# Designing a minibinder for a galectin

The target is a galectin from Astyanax mexicanus.

Target sequence: VLLQVMPYTSPLSGGITLIHLFFSFLSFTINLQSGPSNSDDRAFHFNPRMGQRVAMNSFRNGKWESEESASVEPFTSGAPFTMFFVTTPQGYEVYVNGFQHCLFKHRIPLEKVTTLIIRGDVSVNLLGTIDVSNALNSFVQRIQKN

Starting minibinder: MEENEASLNMKVTLFDVKSGERIELDVTFTYRKLDDGEVVVSLTIKVDRDSYFFRIVRPLIYAALADLAPIFADPIVKDDPVKLRIRLKVV

Here is the predicted structure of the unmutated complex.
């Protein structure tokens, strides 16, 4: 069982977190948390369970909240995949292999999230952040008006 | 000023989870809409190619960045059913 604890600060508002995973056979979790401990609030708990479903939830004030589910596609046991967590005003958009997989609406204010924790049956080859300038809005508007 | 072309600059910070070594990439995402409706997305990557970490993980970086292009292009191509082409260039 692999445990990756990555206490890092990133501009999660409008930011993109890149996670390139090598493989997973059973299940793993990705948690966006208010701190590094198991008791800290988890704004977004993302738990792919291979062959079943993706379970998503928040942990707040010592209690799990209402679980949401998403398809386990395209997660394939033993195959590599790339994930992007895109923080938007509405919530966390999760991309897998370049395609939007799901959206998890904000429950805990995004400014409270300071820590990324990856745990479970997964090998992480590449982890990173992408800082996109305010020019993104201008870029999208220019292309949409054409 | 090109009528069918736009560019976006990104600073990408990647790190090796085991060693804690990190690299920074300057990535330019260029969108160009061709007359036939095709959309070409080019990613130009500026990086210190002598970095040991980059040489080991270069294929993974290319694969991950290729998966990034549809994310930025999705809002753009929804209103125009076009074929998306992705090109990668290291400088």
């Amino acid at each position: 069982v692999l445990l990756q604890v990555m206490p890092y600060t990133s501009p999660l508002s409008g930011g993109i977190t890149l996670i390139h995973l090598f493989f997973s056979f059973l299940s793993f979790t990705i948690n966006l948390q208010s701190g590094p401990s198991n008791s800290d609030d988890r704004a977004f708990h993302f738990n792919p369970r291979m062959g079943q479903r993706v379970a998503m939830n928040s942990f707040r004030n010592g209690k799990w909240e209402s679980e949401e589910s998403a398809s386990v596609e395209p997660f394939t046991s033993g195959a590599p995949f790339t994930m992007f967590f895109v923080t938007t005003p509405q919530g966390y958009e999760v991309y897998v292999n370049g395609f939007q997989h799901c959206l998890f609406k904000h429950r805990i204010p995004l400014e409270k999230v300071t820590t990324l924790i990856i745990r479970g049956d997964v090998s992480v080859n590449l982890l990173g952040t992408i800082d996109v300038s305010n020019a993104l809005n201008s870029f999208v508007q220019r292309i949409q008006k054409n | 000023m090109e009528e069918n072309e736009a560019s976006l600059n990104m600073k990408v910070t990647l790190f090796d989870v085991k060693s804690g070594e990190r690299i920074e990439l300057d990535v330019t995402f260029t969108y160009r809409k061709l007359d036939d409706g095709e959309v070409v997305v080019s990613l130009t990557i500026k990086v210190d190619r002598d970095s040991y970490f980059f040489r080991i993980v270069r294929p993974l970086i290319y694969a991950a960045l290729a998966d990034l292009a549809p994310i930025f292009a999705d809002p753009i191509v929804k209103d125009d059913p076009v074929k998306l082409r992705i090109r990668l260039k290291v400088v």

Every structure and binding outcome here is predicted by computation, and none is measured.

## The first strand and the helix

We begin with Glu5Arg/Met10Glu/Val12Thr/Leu68Ile, whose affinity is estimated to be far lower than that of the starting design. No reliable bound arrangement emerges. In the original binder, Met10 and Val12 on the first strand and Leu68 on the helix all meet the target's Ile130. Making two of them polar probably spoils a hydrophobic cluster, although we cannot separate the four mutations.

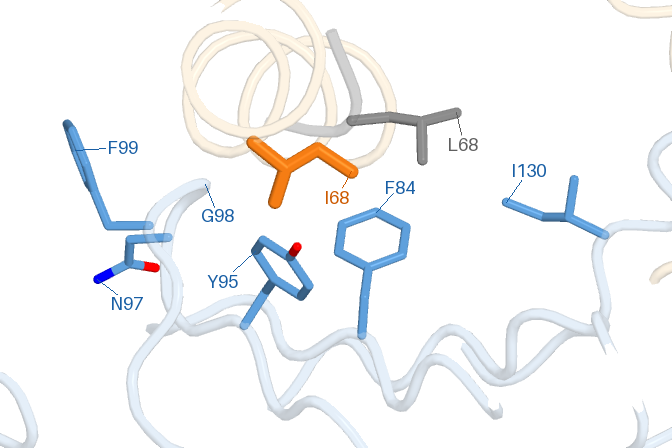
Leu68Ile near target Phe84 and Ile130, with the variant overlaid on the earlier pose, the old side chain gray, the new one orange and target residues blue. Each close-up shows one of several predicted models, with close polar atoms joined by dashes; the description keeps to bonds found in a majority of the models.

The Leu8Ser/Lys11Leu/Thr13Gln/Ala64Leu candidate is predicted to lose affinity. Binder positions 11 and 13 keep their backbone hydrogen bonds to target Asp131 and Thr129, and the larger Leu64 reaches more of the target. Ser8, however, gives up leucine's contacts with target Val132 and Leu136. That lost hydrophobic cover may outweigh the additions.

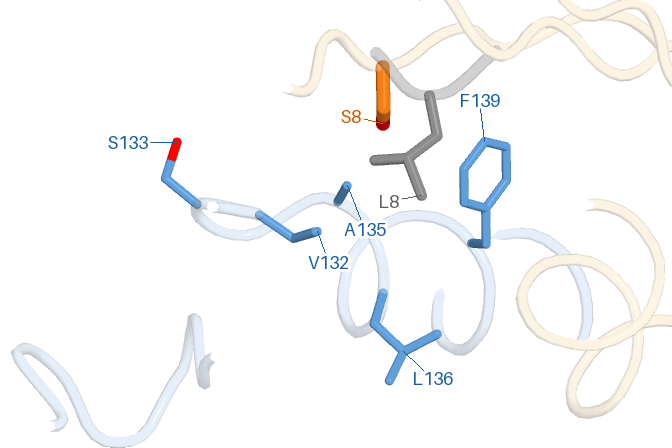
Leu8Ser beside target Val132, Ala135, Leu136 and Phe139.

Glu2Ile/Val17Pro/Leu65Met/Asp67Arg is expected to compromise affinity severely, and the complex cannot be modelled with confidence. The binder's Val17 normally sits in a loop against target Gln4, Met6 and Val124, and Asp67 lies beside target Asn97 and Gly98. Proline could distort that loop, but any of the mutations may contribute. The starting design remains the current lead.

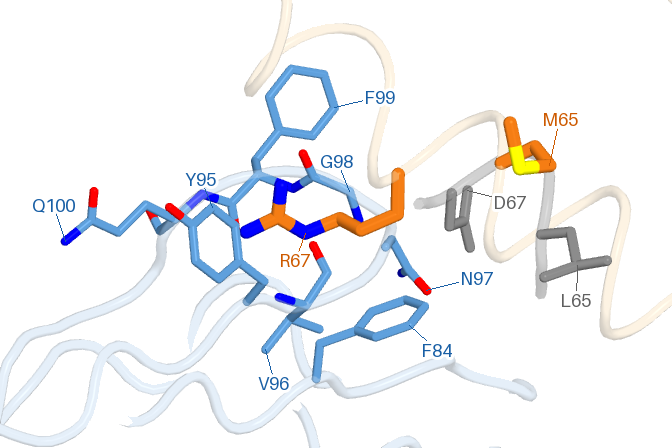
Asp67Arg and Leu65Met, overlaid on the earlier pose, with target Phe84, Tyr95, Asn97 and Gly98.

## The later turns of the helix

Now take Glu21Asp/Asp67Lys/Asp74Gln/Pro75Lys. This candidate is predicted to bind more strongly than the current lead, and it takes over with all four mutations. On the binder, Lys67 adds a hydrogen bond to target Thr82. Where Pro75 only grazed target Gln144, Lys75 forms a salt bridge with target Glu93, and a hydrogen bond involving backbone links it to Gln144. Gln74 makes only glancing contact, and Asp21 stays off the interface. The lysines look like the useful changes, but this candidate cannot apportion the credit.

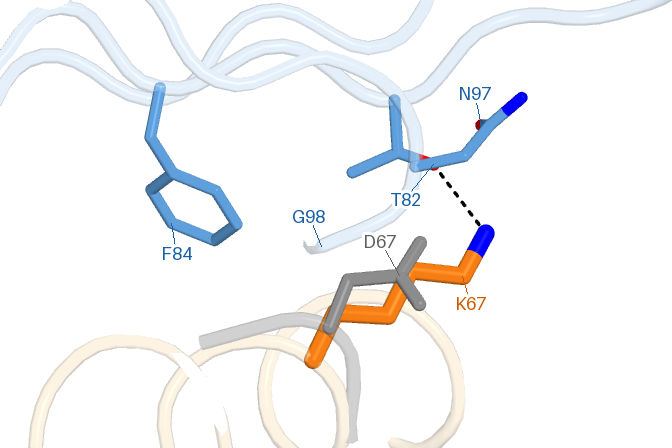
Asp67Lys among target Thr82, Phe84, Asn97 and Gly98.

Glu2Thr/Glu3Ile/Phe72Arg/Lys75Arg makes the modelled binding much worse. Binder positions 2 and 3 have no lasting contact before or after. Phe72 lay against target Ile16 and Leu136, and arginine retains only Leu136. Arg75, though still positive, loses the bridge to target Glu93. Both the charge in a hydrophobic site and the missing bridge are plausible costs.

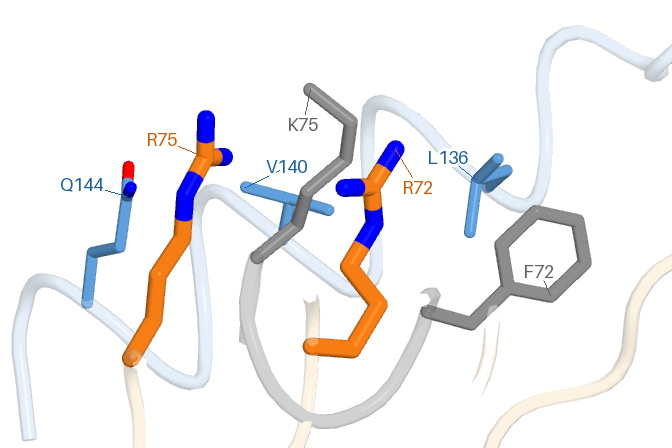
Lys75Arg and Phe72Arg near target Leu136, Val140 and Gln144, with the old binder overlaid on the new pose.

With Lys75Phe alone, estimated affinity is lower than that of the current lead. The ring rests on target Val140, but the interactions with target Glu93 and Gln144 are gone. This suggests that lysine's polar partners are worth more here than a new hydrophobic contact.

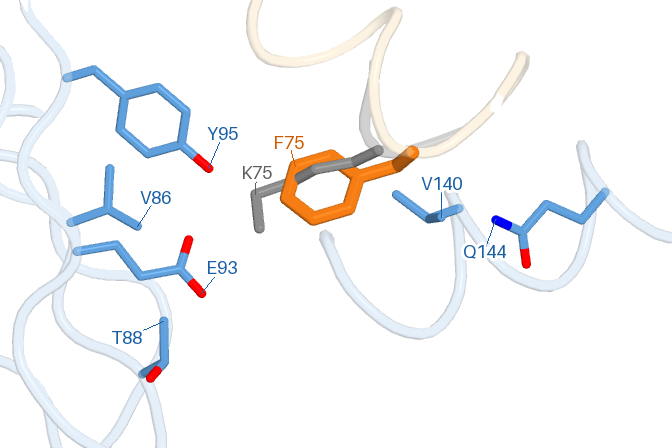
Lys75Phe with target Glu93, Tyr95, Val140 and Gln144.

## Around the target's Leu126 and Thr82

The Glu2Lys/Leu14Thr/Phe53Leu/Pro70Glu candidate is expected to lose a great deal of affinity. The binder's Leu14 sat against target Leu126, which the smaller, polar threonine only skims. Leu53 picks up that target leucine, while Lys2 and Glu70 have no steady partner. The binder shifts, and its backbone hydrogen bonds to target Thr129 and Asp131 break. Leu14 may help hold the strand in place, though it is not isolated here.

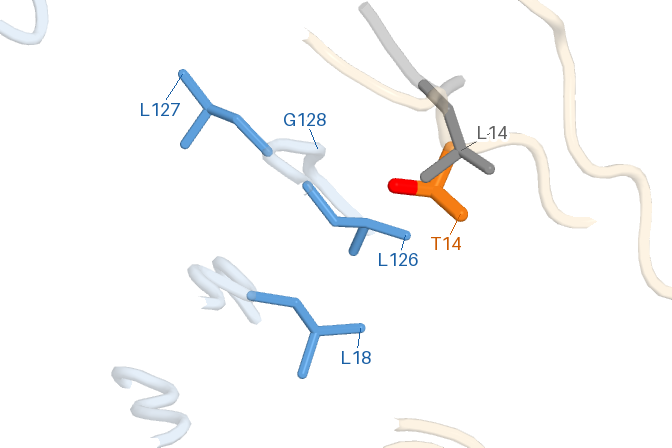
Leu14Thr beside target Leu18, Leu126, Leu127 and Gly128.

The single mutation Ala64Arg sharply compromises predicted affinity. Alanine on the binder's helix touched target Leu18, whereas arginine hydrogen-bonds to target His20 and Thr82. Meanwhile, binder Phe15, Ile61 and Lys67 each give up a contact. The likely reading is that a long, charged side chain crowds this spot, and new hydrogen bonds do not compensate.

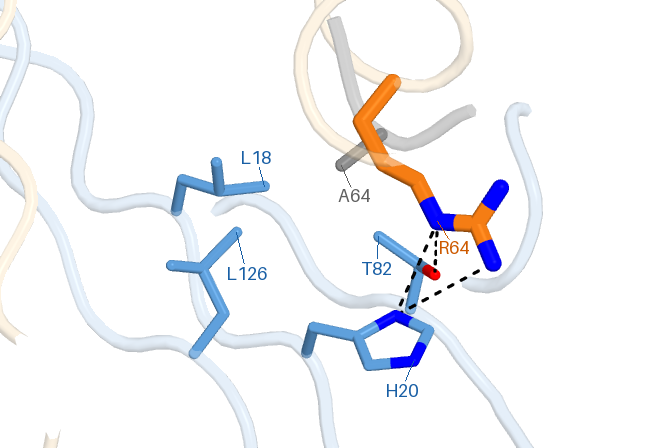
Ala64Arg among target Leu18, His20, Thr82 and Leu126.

Next comes Lys67Met, predicted to bind about as strongly as the current lead, which we keep. Methionine loses the hydrogen bond to target Thr82, but still lies against Thr82 and Asn97 and adds target Phe84. The positive charge therefore seems dispensable at this binder position.

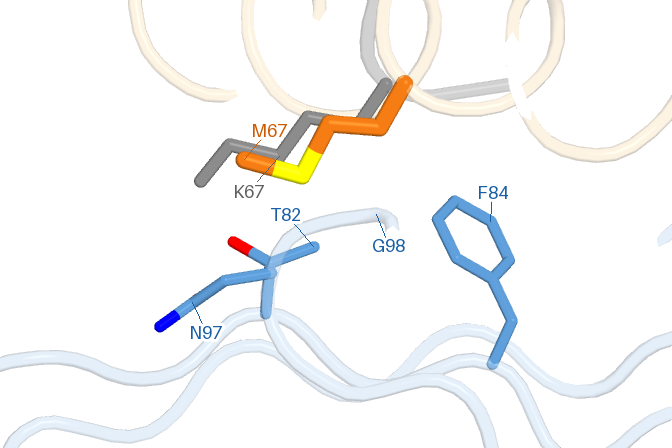
Lys67Met with target Thr82, Phe84, Asn97 and Gly98.

At the same site, Lys67Val makes the computed binding worse. Valine touches the same target residues as methionine, so these contacts do not explain the difference. One possibility is that valine, which branches close to the backbone, is less comfortable in a helix.

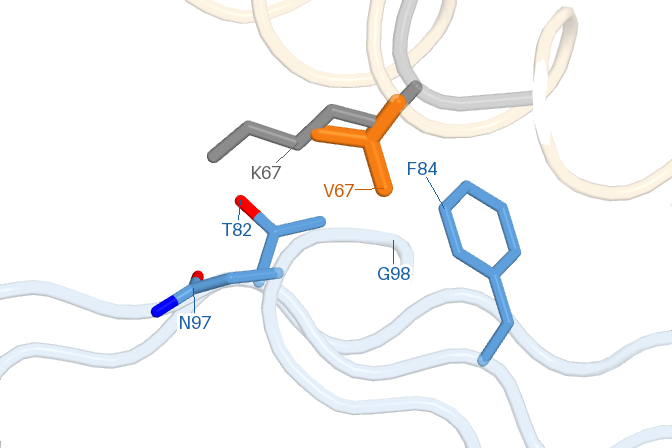
Lys67Val with target Thr82, Phe84, Asn97 and Gly98.

## The hydrophobic face of the helix

For Ile76Pro, affinity is estimated to be far below that of the current lead, with no dependable pose. The binder's Ile76 normally nestles against Phe139 and Ile143 on the target's helix. Proline shortens that reach and removes a backbone hydrogen-bond donor, so it probably harms both the contact and the binder's own helix.

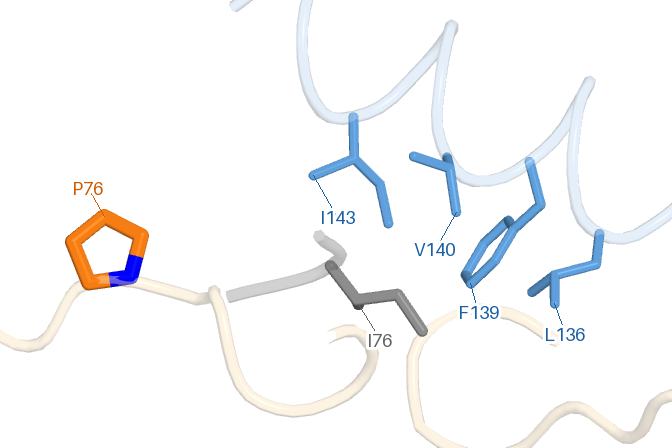
Ile76Pro, overlaid on the earlier pose, near target Leu136, Phe139, Val140 and Ile143.

Leu8Phe/Phe53His/Ile61Glu/Phe72Asn is also predicted to lose much of its affinity, and its placement is uncertain. In the current lead, Ile61 meets target Leu126, Phe53 brushes it, and Phe72 meets target Ile16 and Leu136. All three become more polar, while Leu8, beside target Val132, becomes bulkier. Lost hydrophobic contact is a reasonable explanation, without a single culprit.

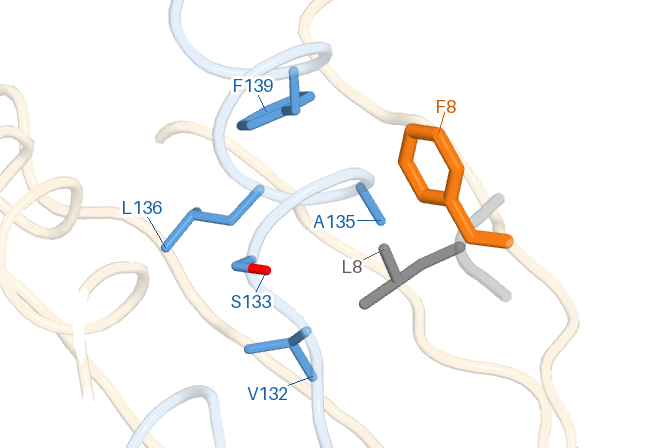
Leu8Phe beside target Val132, Ala135, Leu136 and Phe139.

Ile71Lys, on its own, is expected to damage affinity badly. The binder's isoleucine fits against target Phe84, Tyr95 and Gly98. Lysine finds no stable partner, the binder moves, and its Leu14 and Ile61 leave target Leu126. We can infer that this aromatic patch needs a nonpolar partner to position the helix.

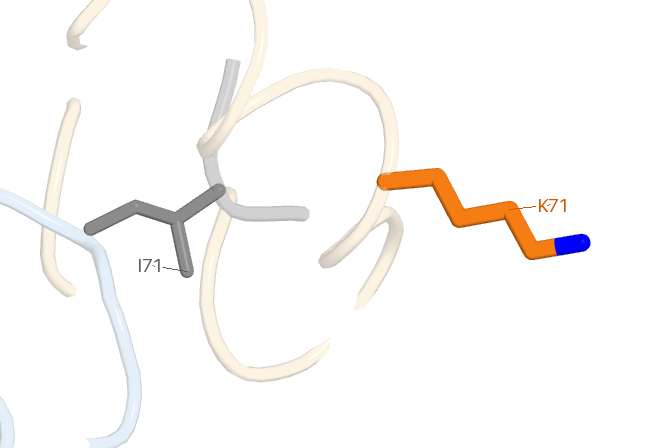
Ile71Lys, with the old binder overlaid on the new pose and no target residue close enough to draw.

## Beside the target's Gly98 and along the strand

We return to position 67 with Lys67Asn, predicted to bind about as well as the current lead, which stays. Asparagine lacks lysine's hydrogen bond but lies against target Thr82, Asn97 and Gly98. Like the valine variant, it loses the contact between binder Ile61 and target Leu126, so that loss alone is unlikely to explain valine's result. The site appears to accept quite different chemistries.

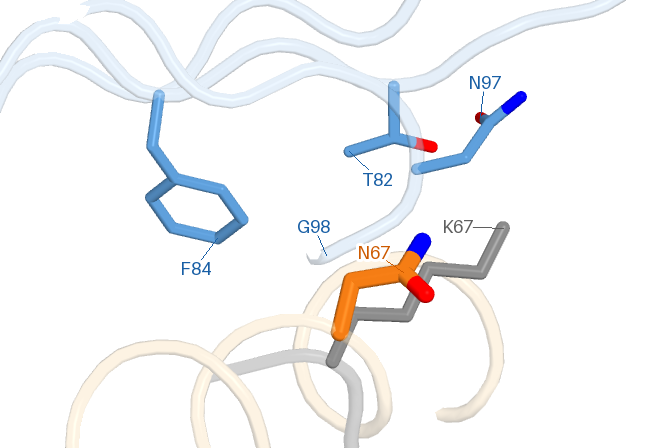
Lys67Asn with target Thr82, Phe84, Asn97 and Gly98.

Pro70Arg makes the modelled binding better, and this candidate becomes the current lead. Proline only grazed target Gly98, and arginine has no steady target contact, although binder Leu8 now reaches target Asn134. Local contacts do not account for the gain. Replacing a proline may let the helix settle more favorably, but the earlier glutamate here came with other mutations and cannot test that idea.

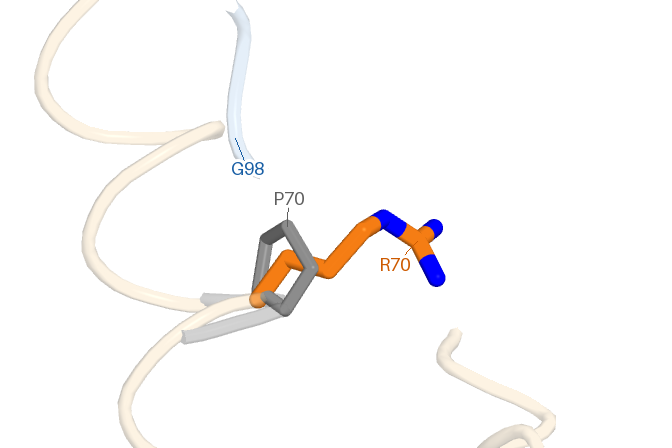
Pro70Arg near target Gly98.

The estimated affinity of Ala6Gln/Leu14Val/Phe15His/Lys75Glu is far lower than that of the current lead. Binder Gln6 adds a hydrogen bond to target Arg142, but Val14 only skims target Leu126. His15 loses phenylalanine's contact with target Met6 and its backbone pairing with target Leu127. Glu75 forfeits the bridge to target Glu93, whose charge it now shares. The binder shifts, plausibly because strand and helix are loosened together.

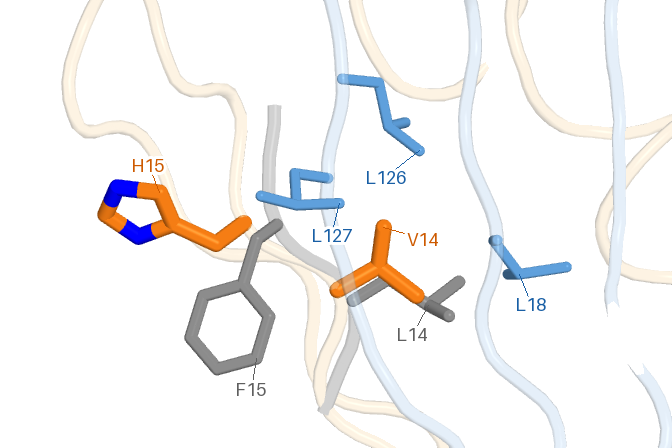
Phe15His and Leu14Val near target Leu18, Leu126 and Leu127, with the old binder overlaid on the new pose.

Leu14Lys/Val17Leu/Ala64Asn/Ile71Leu is predicted to suffer a large loss of affinity, and no trustworthy complex forms. The binder's Leu14 had rested on target Leu126, Val17 on target Gln4 and Leu127, and Ile71 on the aromatic patch. A charge at 14 and extra bulk at 64 are suspects in light of earlier candidates. We cannot judge the two conservative mutations separately.

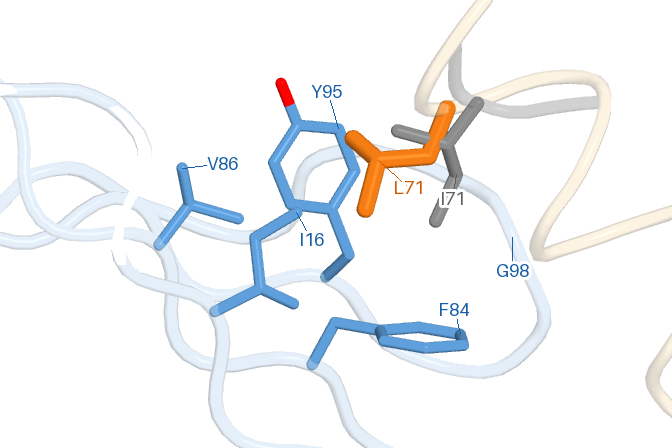
Ile71Leu, overlaid on the earlier pose, among target Ile16, Phe84, Tyr95 and Gly98.

## The whole interface

The best design overall carries Glu21Asp/Asp67Lys/Pro70Arg/Asp74Gln/Pro75Lys. It is predicted to bind far better than the starting design, with a confidently modelled interface.

Final sequence: MEENEASLNMKVTLFDVKSGDRIELDVTFTYRKLDDGEVVVSLTIKVDRDSYFFRIVRPLIYAALAKLARIFAQKIVKDDPVKLRIRLKVV

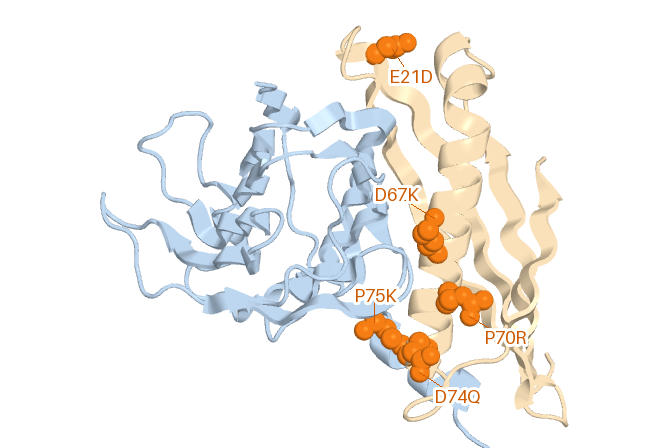
The final complex, with the target pale blue, the binder pale orange and the side chains that differ from the start as orange spheres.

So what does this target want? The predictions favor a binder strand whose backbone, at positions 9, 11, 13 and 15, pairs with target Ser133, Asp131, Thr129 and Leu127. They favor hydrophobic side chains along it: Leu8, Met10 and Val12 around target Ile130 and Val132, Leu14 on target Leu126, and Phe15 on target Met6. Most of that evidence comes from combined mutations.

On the binder's helix, they favor nonpolar Ile71 against target Phe84 and Tyr95, and Ile76 against target Phe139 and Ile143, with Ile61, Leu68 and Phe72 completing the face. Position 64 seems best left small, and 75 prefers a lysine that reaches target Glu93. Position 67 accepts lysine, methionine or asparagine more readily than valine, and 70 does better with arginine than proline. What the predictions disfavor is charge in the hydrophobic face, proline at 76, and new hydrogen bonds that come at the expense of the existing fit.